# Reading a Helical Binder Against a Protein Adenylyltransferase

The target is a protein adenylyltransferase from Methanobrevibacter, and the sequence used may be only one domain of it. Enzymes of this class transfer AMP from ATP onto proteins.

Target sequence: MNRKEIAIDFANSLNHPEIEKIILFGSVARGDDTEDSDIDVIIFVANERDEFKINDDVYTKVMDIVCNNMEYISAKIININHYNKYKHNAFYSNVDKEGVILA

The binder is a minibinder of 75 residues.

Starting binder sequence: MEDVRFSISREGDKVTLTMELSPEVEERLRKYRGKMRRFAKAFHSRVKQYVKAGNYEEAQQLIKKFAEFIKRLNQ

The target site combines two kinds of surface. Helical residues Met63, Val66 and Cys67, together with Met70 and Tyr72 in a loop, offer a largely hydrophobic face. Around it lie acidic residues: Asp36 and Asp38 in one loop, Asp56 in a helix and Glu71 beside Met70.

The starting binder meets this site mainly with its second and third helices. In helix 2, Phe39 packs against the hydrophobic face, while Lys35, Arg38 and Arg46 form salt bridges with acidic target residues. In helix 3, Phe66, Phe69 and Leu73 add hydrophobic contacts, and Arg72 hydrogen-bonds to the target's backbone.

The structures and binding outcomes described here all come from a structure prediction model; none was measured in a laboratory. Each design is compared with the template, the best design so far.

## 1. Phe39Tyr

This edit adds a hydroxyl group to the aromatic ring at binder position 39, in helix 2. The design is a poorer predicted binder, so the template stays as it is. In the template, Phe39 packs on the target's Val66, Met70, Glu71 and Tyr72. The tyrosine has no reliably predicted placement, so its contacts cannot be compared. A likely reason for the loss is that the hydroxyl brings polarity to a mostly hydrophobic spot.

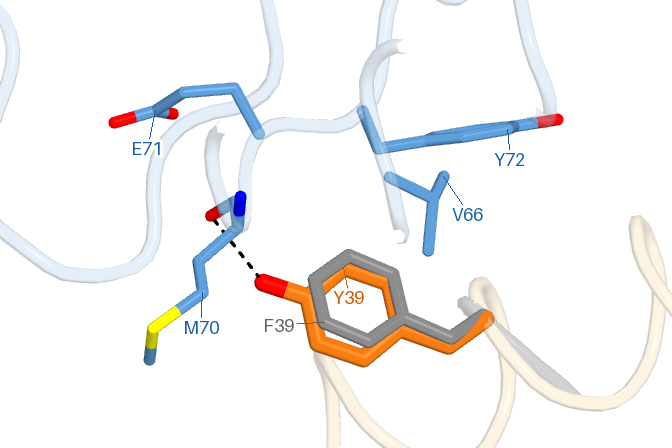
Phe39Tyr in close-up, with the old side chain in gray, the new one in orange and target residues Val66, Met70, Glu71 and Tyr72 in blue. These views use one predicted model apiece and draw its polar contacts as dashes; the text follows the consensus of the predictions, so the two can differ.

## 2. Phe66Asp/Leu73Glu

Both edits fall in helix 3, and each replaces a hydrophobic side chain with an acidic one. Predicted binding is far weaker, and the template is kept. Phe66 had packed on the target's Met63, and Leu73 on its Met70. Neither new side chain is placed with confidence. Putting negative charge where the binder had met two methionines probably costs hydrophobic contact, but the pair was changed together, so the damage cannot be divided between them.

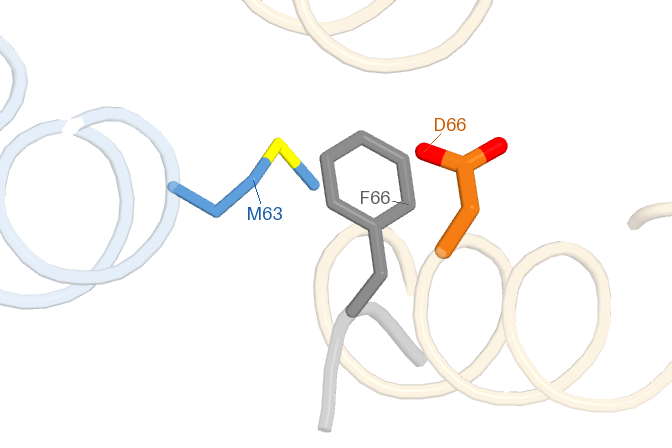
Phe66Asp in close-up, shown with target residue Met63.

## 3. Leu73Pro

Here the leucine near the end of helix 3 becomes proline. The design is predicted to bind about as well as the template, which does not change. Leu73 packs on the target's Met70; Pro73 makes no lasting contact with the target, while the binder's Phe66 gains packing on Cys67. The even result suggests that the leucine's contact with Met70 contributes little that cannot be spared.

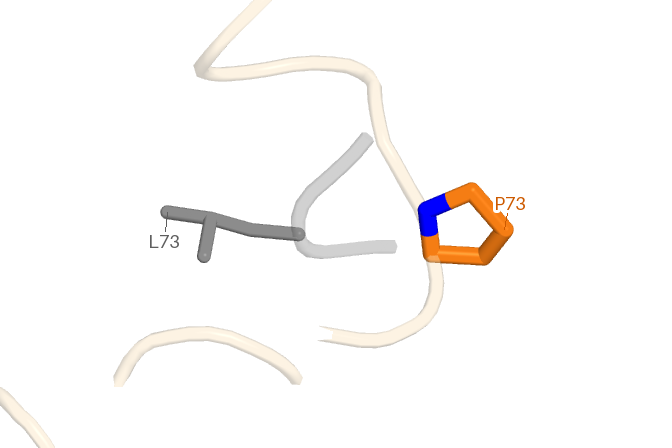
Leu73Pro in close-up, with the old binder laid onto the new pose and no target residue near enough to be drawn.

## 4. Arg46Gln

This edit swaps a long, positively charged side chain in helix 2 for a shorter, neutral one. The result is a predicted loss, and the template is retained. Arg46 sits at the center of a cluster: it forms a salt bridge with the target's Asp56, hydrogen-bonds to that residue's backbone and to Thr60, and packs on Tyr59 and Met63. Gln46 keeps only a marginal contact with Tyr59. Elsewhere, Lys35 loses its backbone hydrogen bond to Asp36. The likely cause is the loss of nearly the whole cluster at once, including a salt bridge that neutral glutamine cannot form.

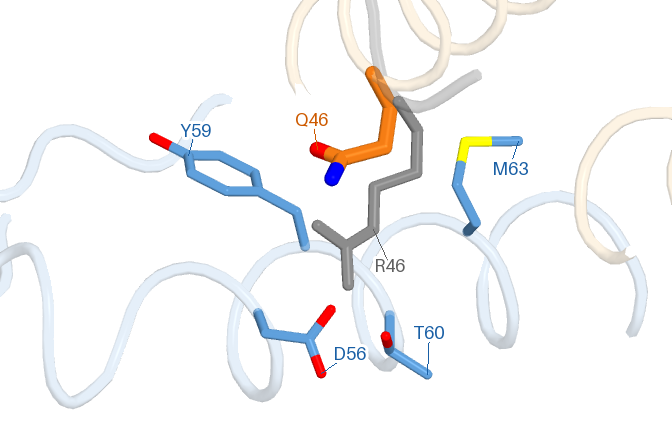
Arg46Gln in close-up, with target residues Asp56, Tyr59, Thr60 and Met63.

## 5. Arg72Tyr

In helix 3, a charged arginine gives way to an aromatic tyrosine. This design is a poorer predicted binder and does not replace the template. The side chain of Arg72 hydrogen-bonds to the backbone of the target's Cys67, whereas Tyr72 of the binder finds no stable partner. Other contacts shift too: Arg46 loses its hydrogen bond to Thr60, and Leu62 and Leu73 lose their packing on Met63 and Met70. Lys35 and Met36 gain packing on Asp36 and Met70, respectively. The lost hydrogen bond at the edited position plausibly contributes to the weaker prediction.

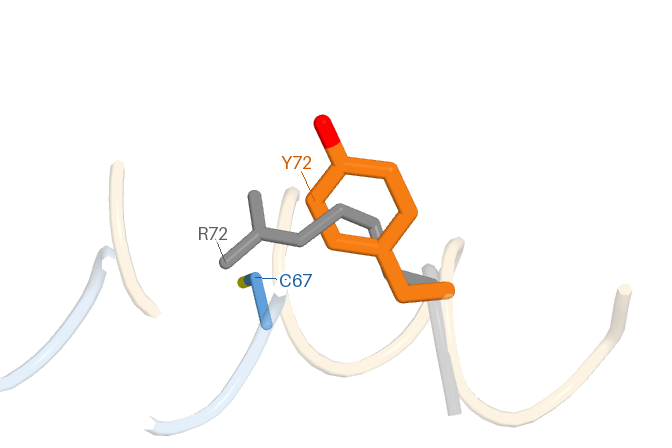
Arg72Tyr in close-up, with the old binder laid onto the new pose and target residue Cys67 shown.

## 6. Ala42Asn

Position 42, in helix 2, changes from a small hydrophobic residue to a somewhat larger polar one. Predicted binding is essentially unchanged, and the template carries on. Both Ala42 and Asn42 pack on the target's Tyr72. Around them, Phe39 gives up contacts with Met70 and Glu71 while Met36 gains contacts with the same two residues, and Arg38 no longer packs on Asp38. It appears that this position can accept a modest increase in size and polarity.

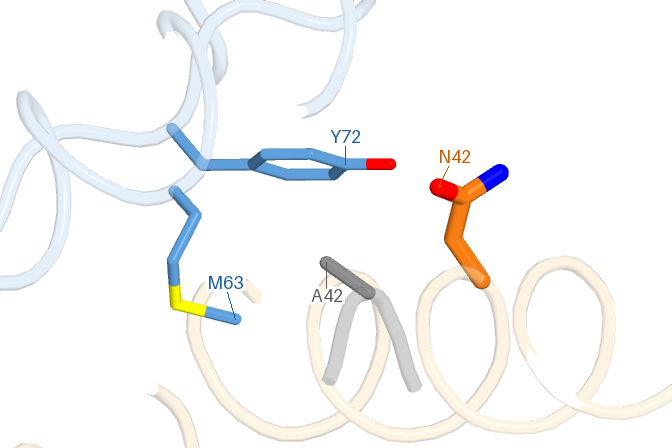
Ala42Asn in close-up, with target residues Met63 and Tyr72.

## 7. Lys65Glu

This edit reverses the charge at position 65 in helix 3. The design shows a predicted loss, leaving the template in place. Lys65 forms a salt bridge with the target's Asp64 and packs on Cys67. Glu65 has no trustworthy placement, so its new contacts remain unknown. Even so, a negative side chain near Asp64 would be expected to meet repulsion where lysine had found attraction.

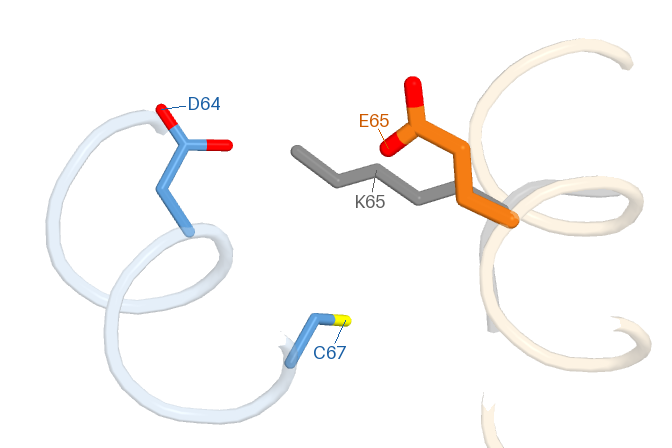
Lys65Glu in close-up, with the variant laid onto the earlier design's pose and target residues Asp64 and Cys67 shown.

## 8. Phe69Met

In helix 3, an aromatic ring is exchanged for a flexible, unbranched hydrophobic chain. The design is a better predicted binder and becomes the new template. Met69 packs on the same target residues as Phe69 did: Val66, Cys67 and Met70. The only added contact is Phe66 packing on Cys67. With so little change in contacts, the gain is not fully explained, though methionine's flexibility may help it fit this hydrophobic surface.

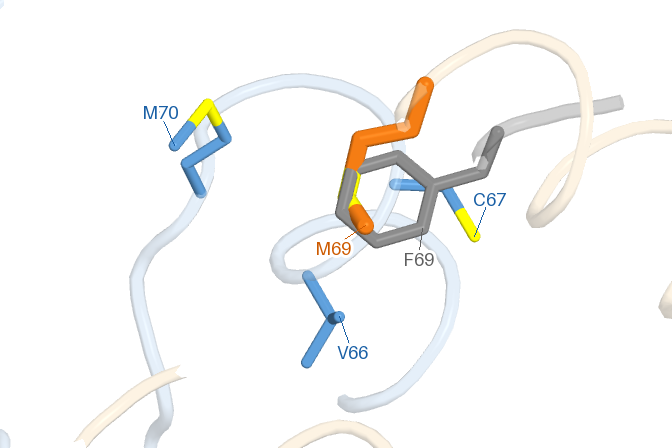
Phe69Met in close-up, with target residues Val66, Cys67 and Met70.

## 9. Leu73Asn/Asn74Ala

Two neighbors at the end of helix 3 change together: leucine to polar asparagine, and asparagine to small alanine. Predicted binding is stronger, and this design, which also carries Met69, is the new template. Asn73 still packs on the target's Met70, and position 74 has no lasting contact before or after. Met36 gains packing on Met70, but Lys35 loses its backbone hydrogen bond to Asp36, Arg38 its salt bridge with Asp36, and Phe43 its packing on Met63. The contacts do not explain the gain, and neither edit can claim it alone.

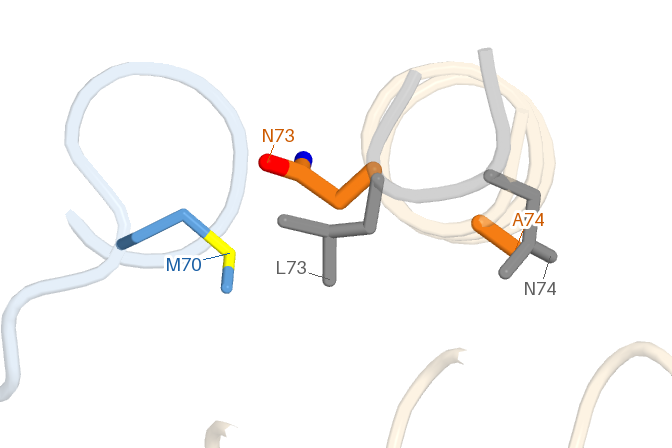
Leu73Asn/Asn74Ala in close-up, with target residue Met70.

## 10. Phe39His/Asn73His

One histidine enters helix 2 and another enters helix 3. Together they make a poorer predicted binder, and the template holds. His39 touches the same four target residues as Phe39, namely Val66, Met70, Glu71 and Tyr72, and His73 still packs on Met70. Phe66 even gains packing on Val66. Contact lists alone therefore do not account for the loss. Histidine's greater polarity at position 39 is a possible factor, but the paired edit at 73 leaves this uncertain.

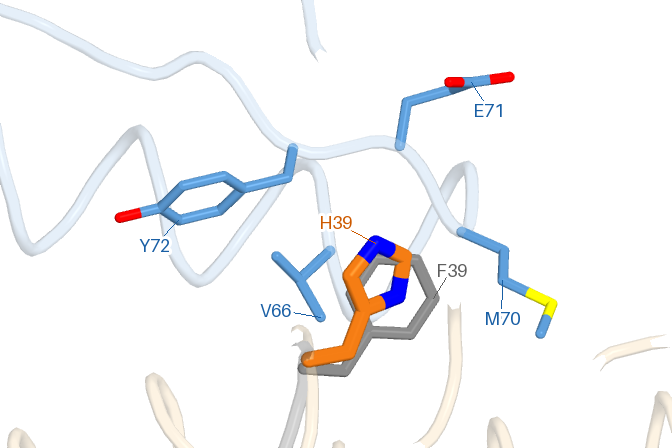
Phe39His in close-up, with target residues Val66, Met70, Glu71 and Tyr72.

## 11. Phe39Met

Position 39 now receives methionine, which is hydrophobic like phenylalanine but flexible and without a ring. This brings a predicted gain, and the design becomes the template. Met39 keeps the packing on the target's Val66, Met70 and Tyr72 but drops Glu71. Nearby, Tyr32 begins to pack on Glu35, and the backbones of Gly34 and Lys35 hydrogen-bond to Asp36. In exchange, Met36 loses Met70 and Tyr50 loses a hydrogen bond to Thr60. A flexible side chain may let the helix settle closer to the acidic loop.

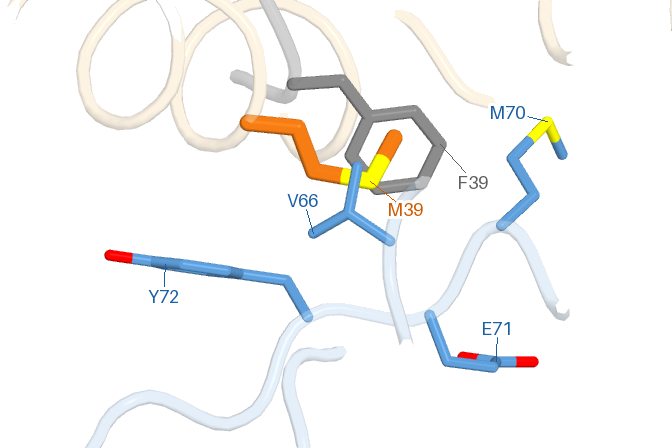
Phe39Met in close-up, with target residues Val66, Met70, Glu71 and Tyr72.

## 12. Met39Leu

Methionine is replaced by leucine, another hydrophobic residue but a shorter, branched one. The design is a poorer predicted binder, so Met39 remains in the template. Leu39 packs on the same three target residues, Val66, Met70 and Tyr72. What disappears lies nearby: Tyr32's packing on Glu35 and the backbone hydrogen bonds from Gly34 and Lys35 to Asp36. Arg38 packing on Asp36 and a hydrogen bond from Tyr50 to Thr60 appear instead. The change in side-chain shape may be enough to disturb the fit.

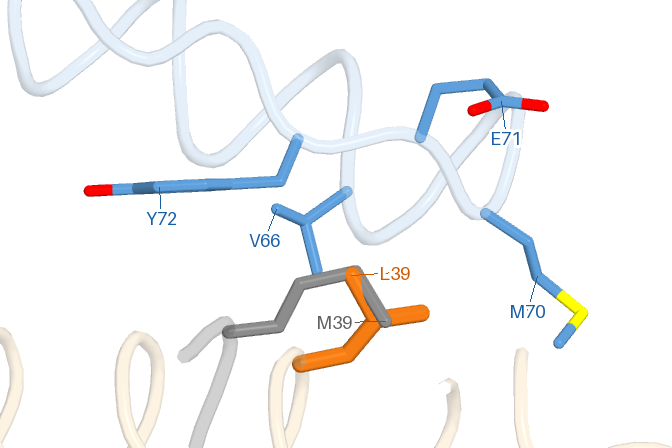
Met39Leu in close-up, with target residues Val66, Met70, Glu71 and Tyr72.

## 13. Phe43Met/Arg46His

Both edits lie in helix 2: an aromatic residue becomes methionine, and arginine becomes histidine. The outcome is about level with the template, which is kept. Met43 packs on the target's Met63, which Phe43 only grazes. His46 loses the salt bridge and backbone hydrogen bond to Asp56, yet it keeps the hydrogen bond to Thr60 and packs on Tyr59, Thr60 and Met63. These retained contacts may offset the loss at Asp56, perhaps with help from Met43; the two effects cannot be separated.

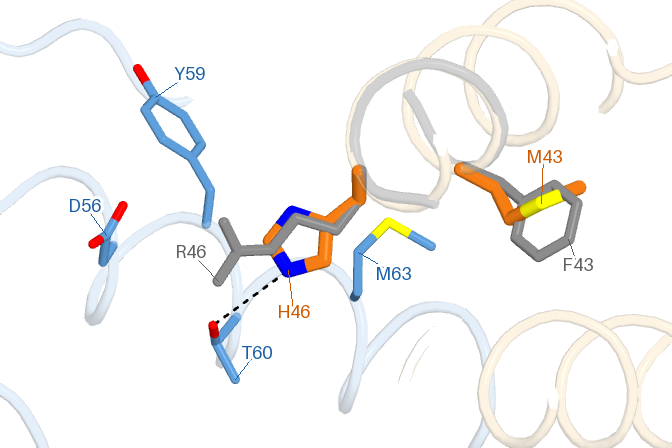
Phe43Met/Arg46His in close-up, with target residues Asp56, Tyr59, Thr60 and Met63.

## 14. Ala42Lys

The small alanine in helix 2 becomes a long, positively charged lysine. Predicted binding is weaker, and the template keeps Ala42. Lys42 still packs on the target's Tyr72, and Met36 and Arg38 pick up contacts with Met70, Asp36 and the backbone of Glu35. However, Tyr32 loses its packing on Glu35, and the backbone hydrogen bonds from Gly34 and Lys35 to Asp36 vanish. The much larger side chain probably crowds a position where alanine fits easily.

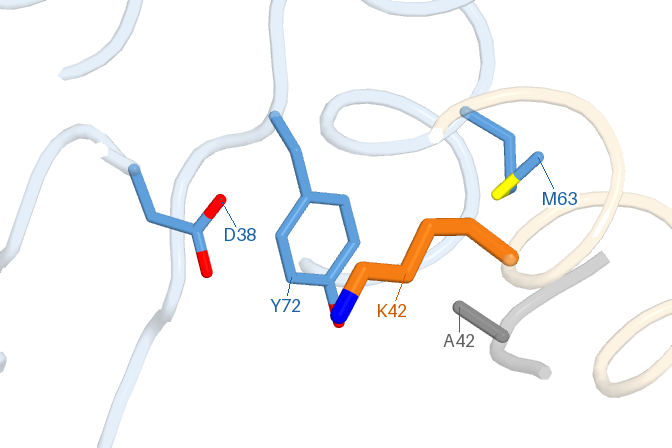
Ala42Lys in close-up, with target residues Asp38, Met63 and Tyr72.

## 15. Met39Tyr

A bulky aromatic residue with a hydroxyl takes the place of Met39. The design shows a predicted loss, and the template is unchanged. By contact list alone, Tyr39 looks attractive: it packs on Val66, Met70, Glu71 and Tyr72 of the target, and its side chain hydrogen-bonds to the backbone of Met70. Tyr50 also regains its bond to Thr60. Yet Tyr32's packing on Glu35 and the backbone hydrogen bonds to Asp36 are lost. The added bulk and polarity seem to cost more than the new contacts return.

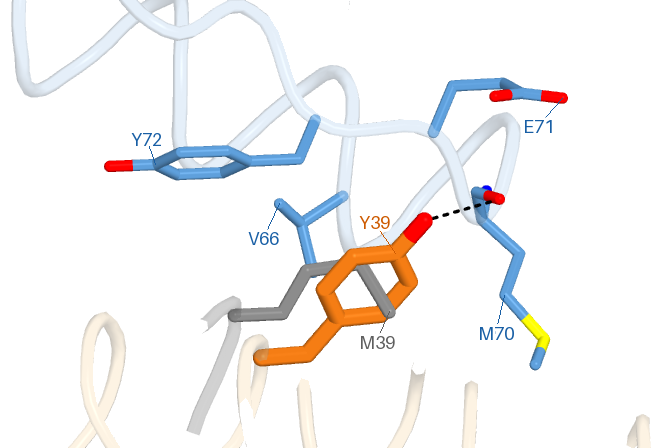
Met39Tyr in close-up, with target residues Val66, Met70, Glu71 and Tyr72.

## 16. Arg46Lys

Here one positively charged side chain replaces another in helix 2. Predicted binding is about equal, so the template stands. Lys46 hydrogen-bonds to and packs on the target's Thr60 but loses Arg46's contacts with Asp56, Tyr59 and Met63. Gln49 gains a hydrogen bond to Asp56, and Phe43 packs on Met63. Those neighboring contacts may compensate for what lysine gives up.

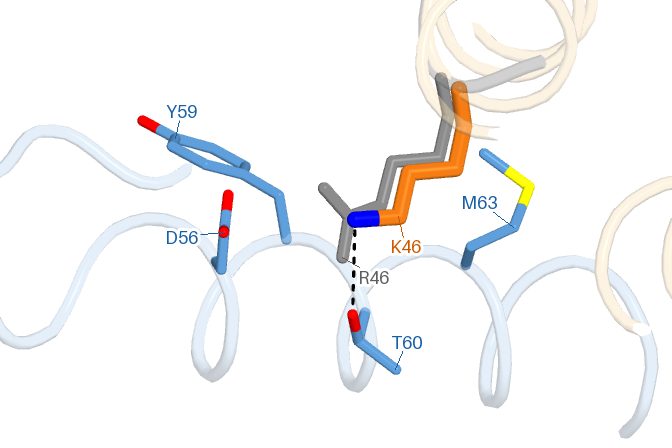
Arg46Lys in close-up, with target residues Asp56, Tyr59, Thr60 and Met63.

## The overall best design

The best design is the one that arose with Phe39Met. It carries Phe39Met, Phe69Met, Leu73Asn and Asn74Ala, and is a far better predicted binder than the starting design.

Final binder sequence: MEDVRFSISREGDKVTLTMELSPEVEERLRKYRGKMRRMAKAFHSRVKQYVKAGNYEEAQQLIKKFAEMIKRNAQ

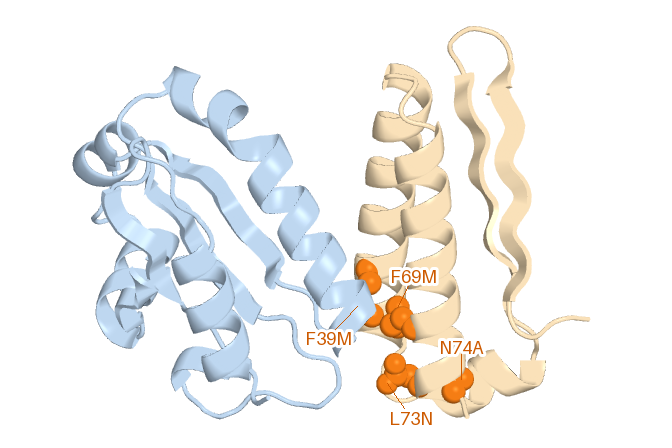
The whole final complex, with the target in pale blue, the binder in pale orange and the side chains that differ from the start as orange spheres.

## What this target wants from a binder

The predictions favor a binder that lays flexible hydrophobic side chains on the target's Val66, Cys67, Met70 and Tyr72 and surrounds them with positive charge. At position 39, methionine is preferred over phenylalanine, leucine and tyrosine; histidine also fared poorly, though only in a paired edit. At position 69, methionine is preferred over phenylalanine.

Position 46 benefits from a side chain that keeps a firm hold on the target's Thr60. Arginine and lysine do so with similar predicted results, as does histidine when paired with Phe43Met, while glutamine is a poor choice. Arg72 is worth keeping for its hydrogen bond to the backbone of Cys67, and Lys65 should not become acidic. Lys35 and Arg38 reach the target's acidic residues in the final design, but neither was varied, so their importance is only inferred.

Position 42 suits a small residue: alanine and asparagine were about equal in an early template, whereas lysine was worse in a later one. Position 73 is more tolerant, since proline matched leucine and asparagine was part of a successful pair. Acidic residues at 66 and 73 together are best avoided. Finally, a longer contact list does not guarantee stronger predicted binding: at position 39, tyrosine touched more of the target than methionine and still ranked lower.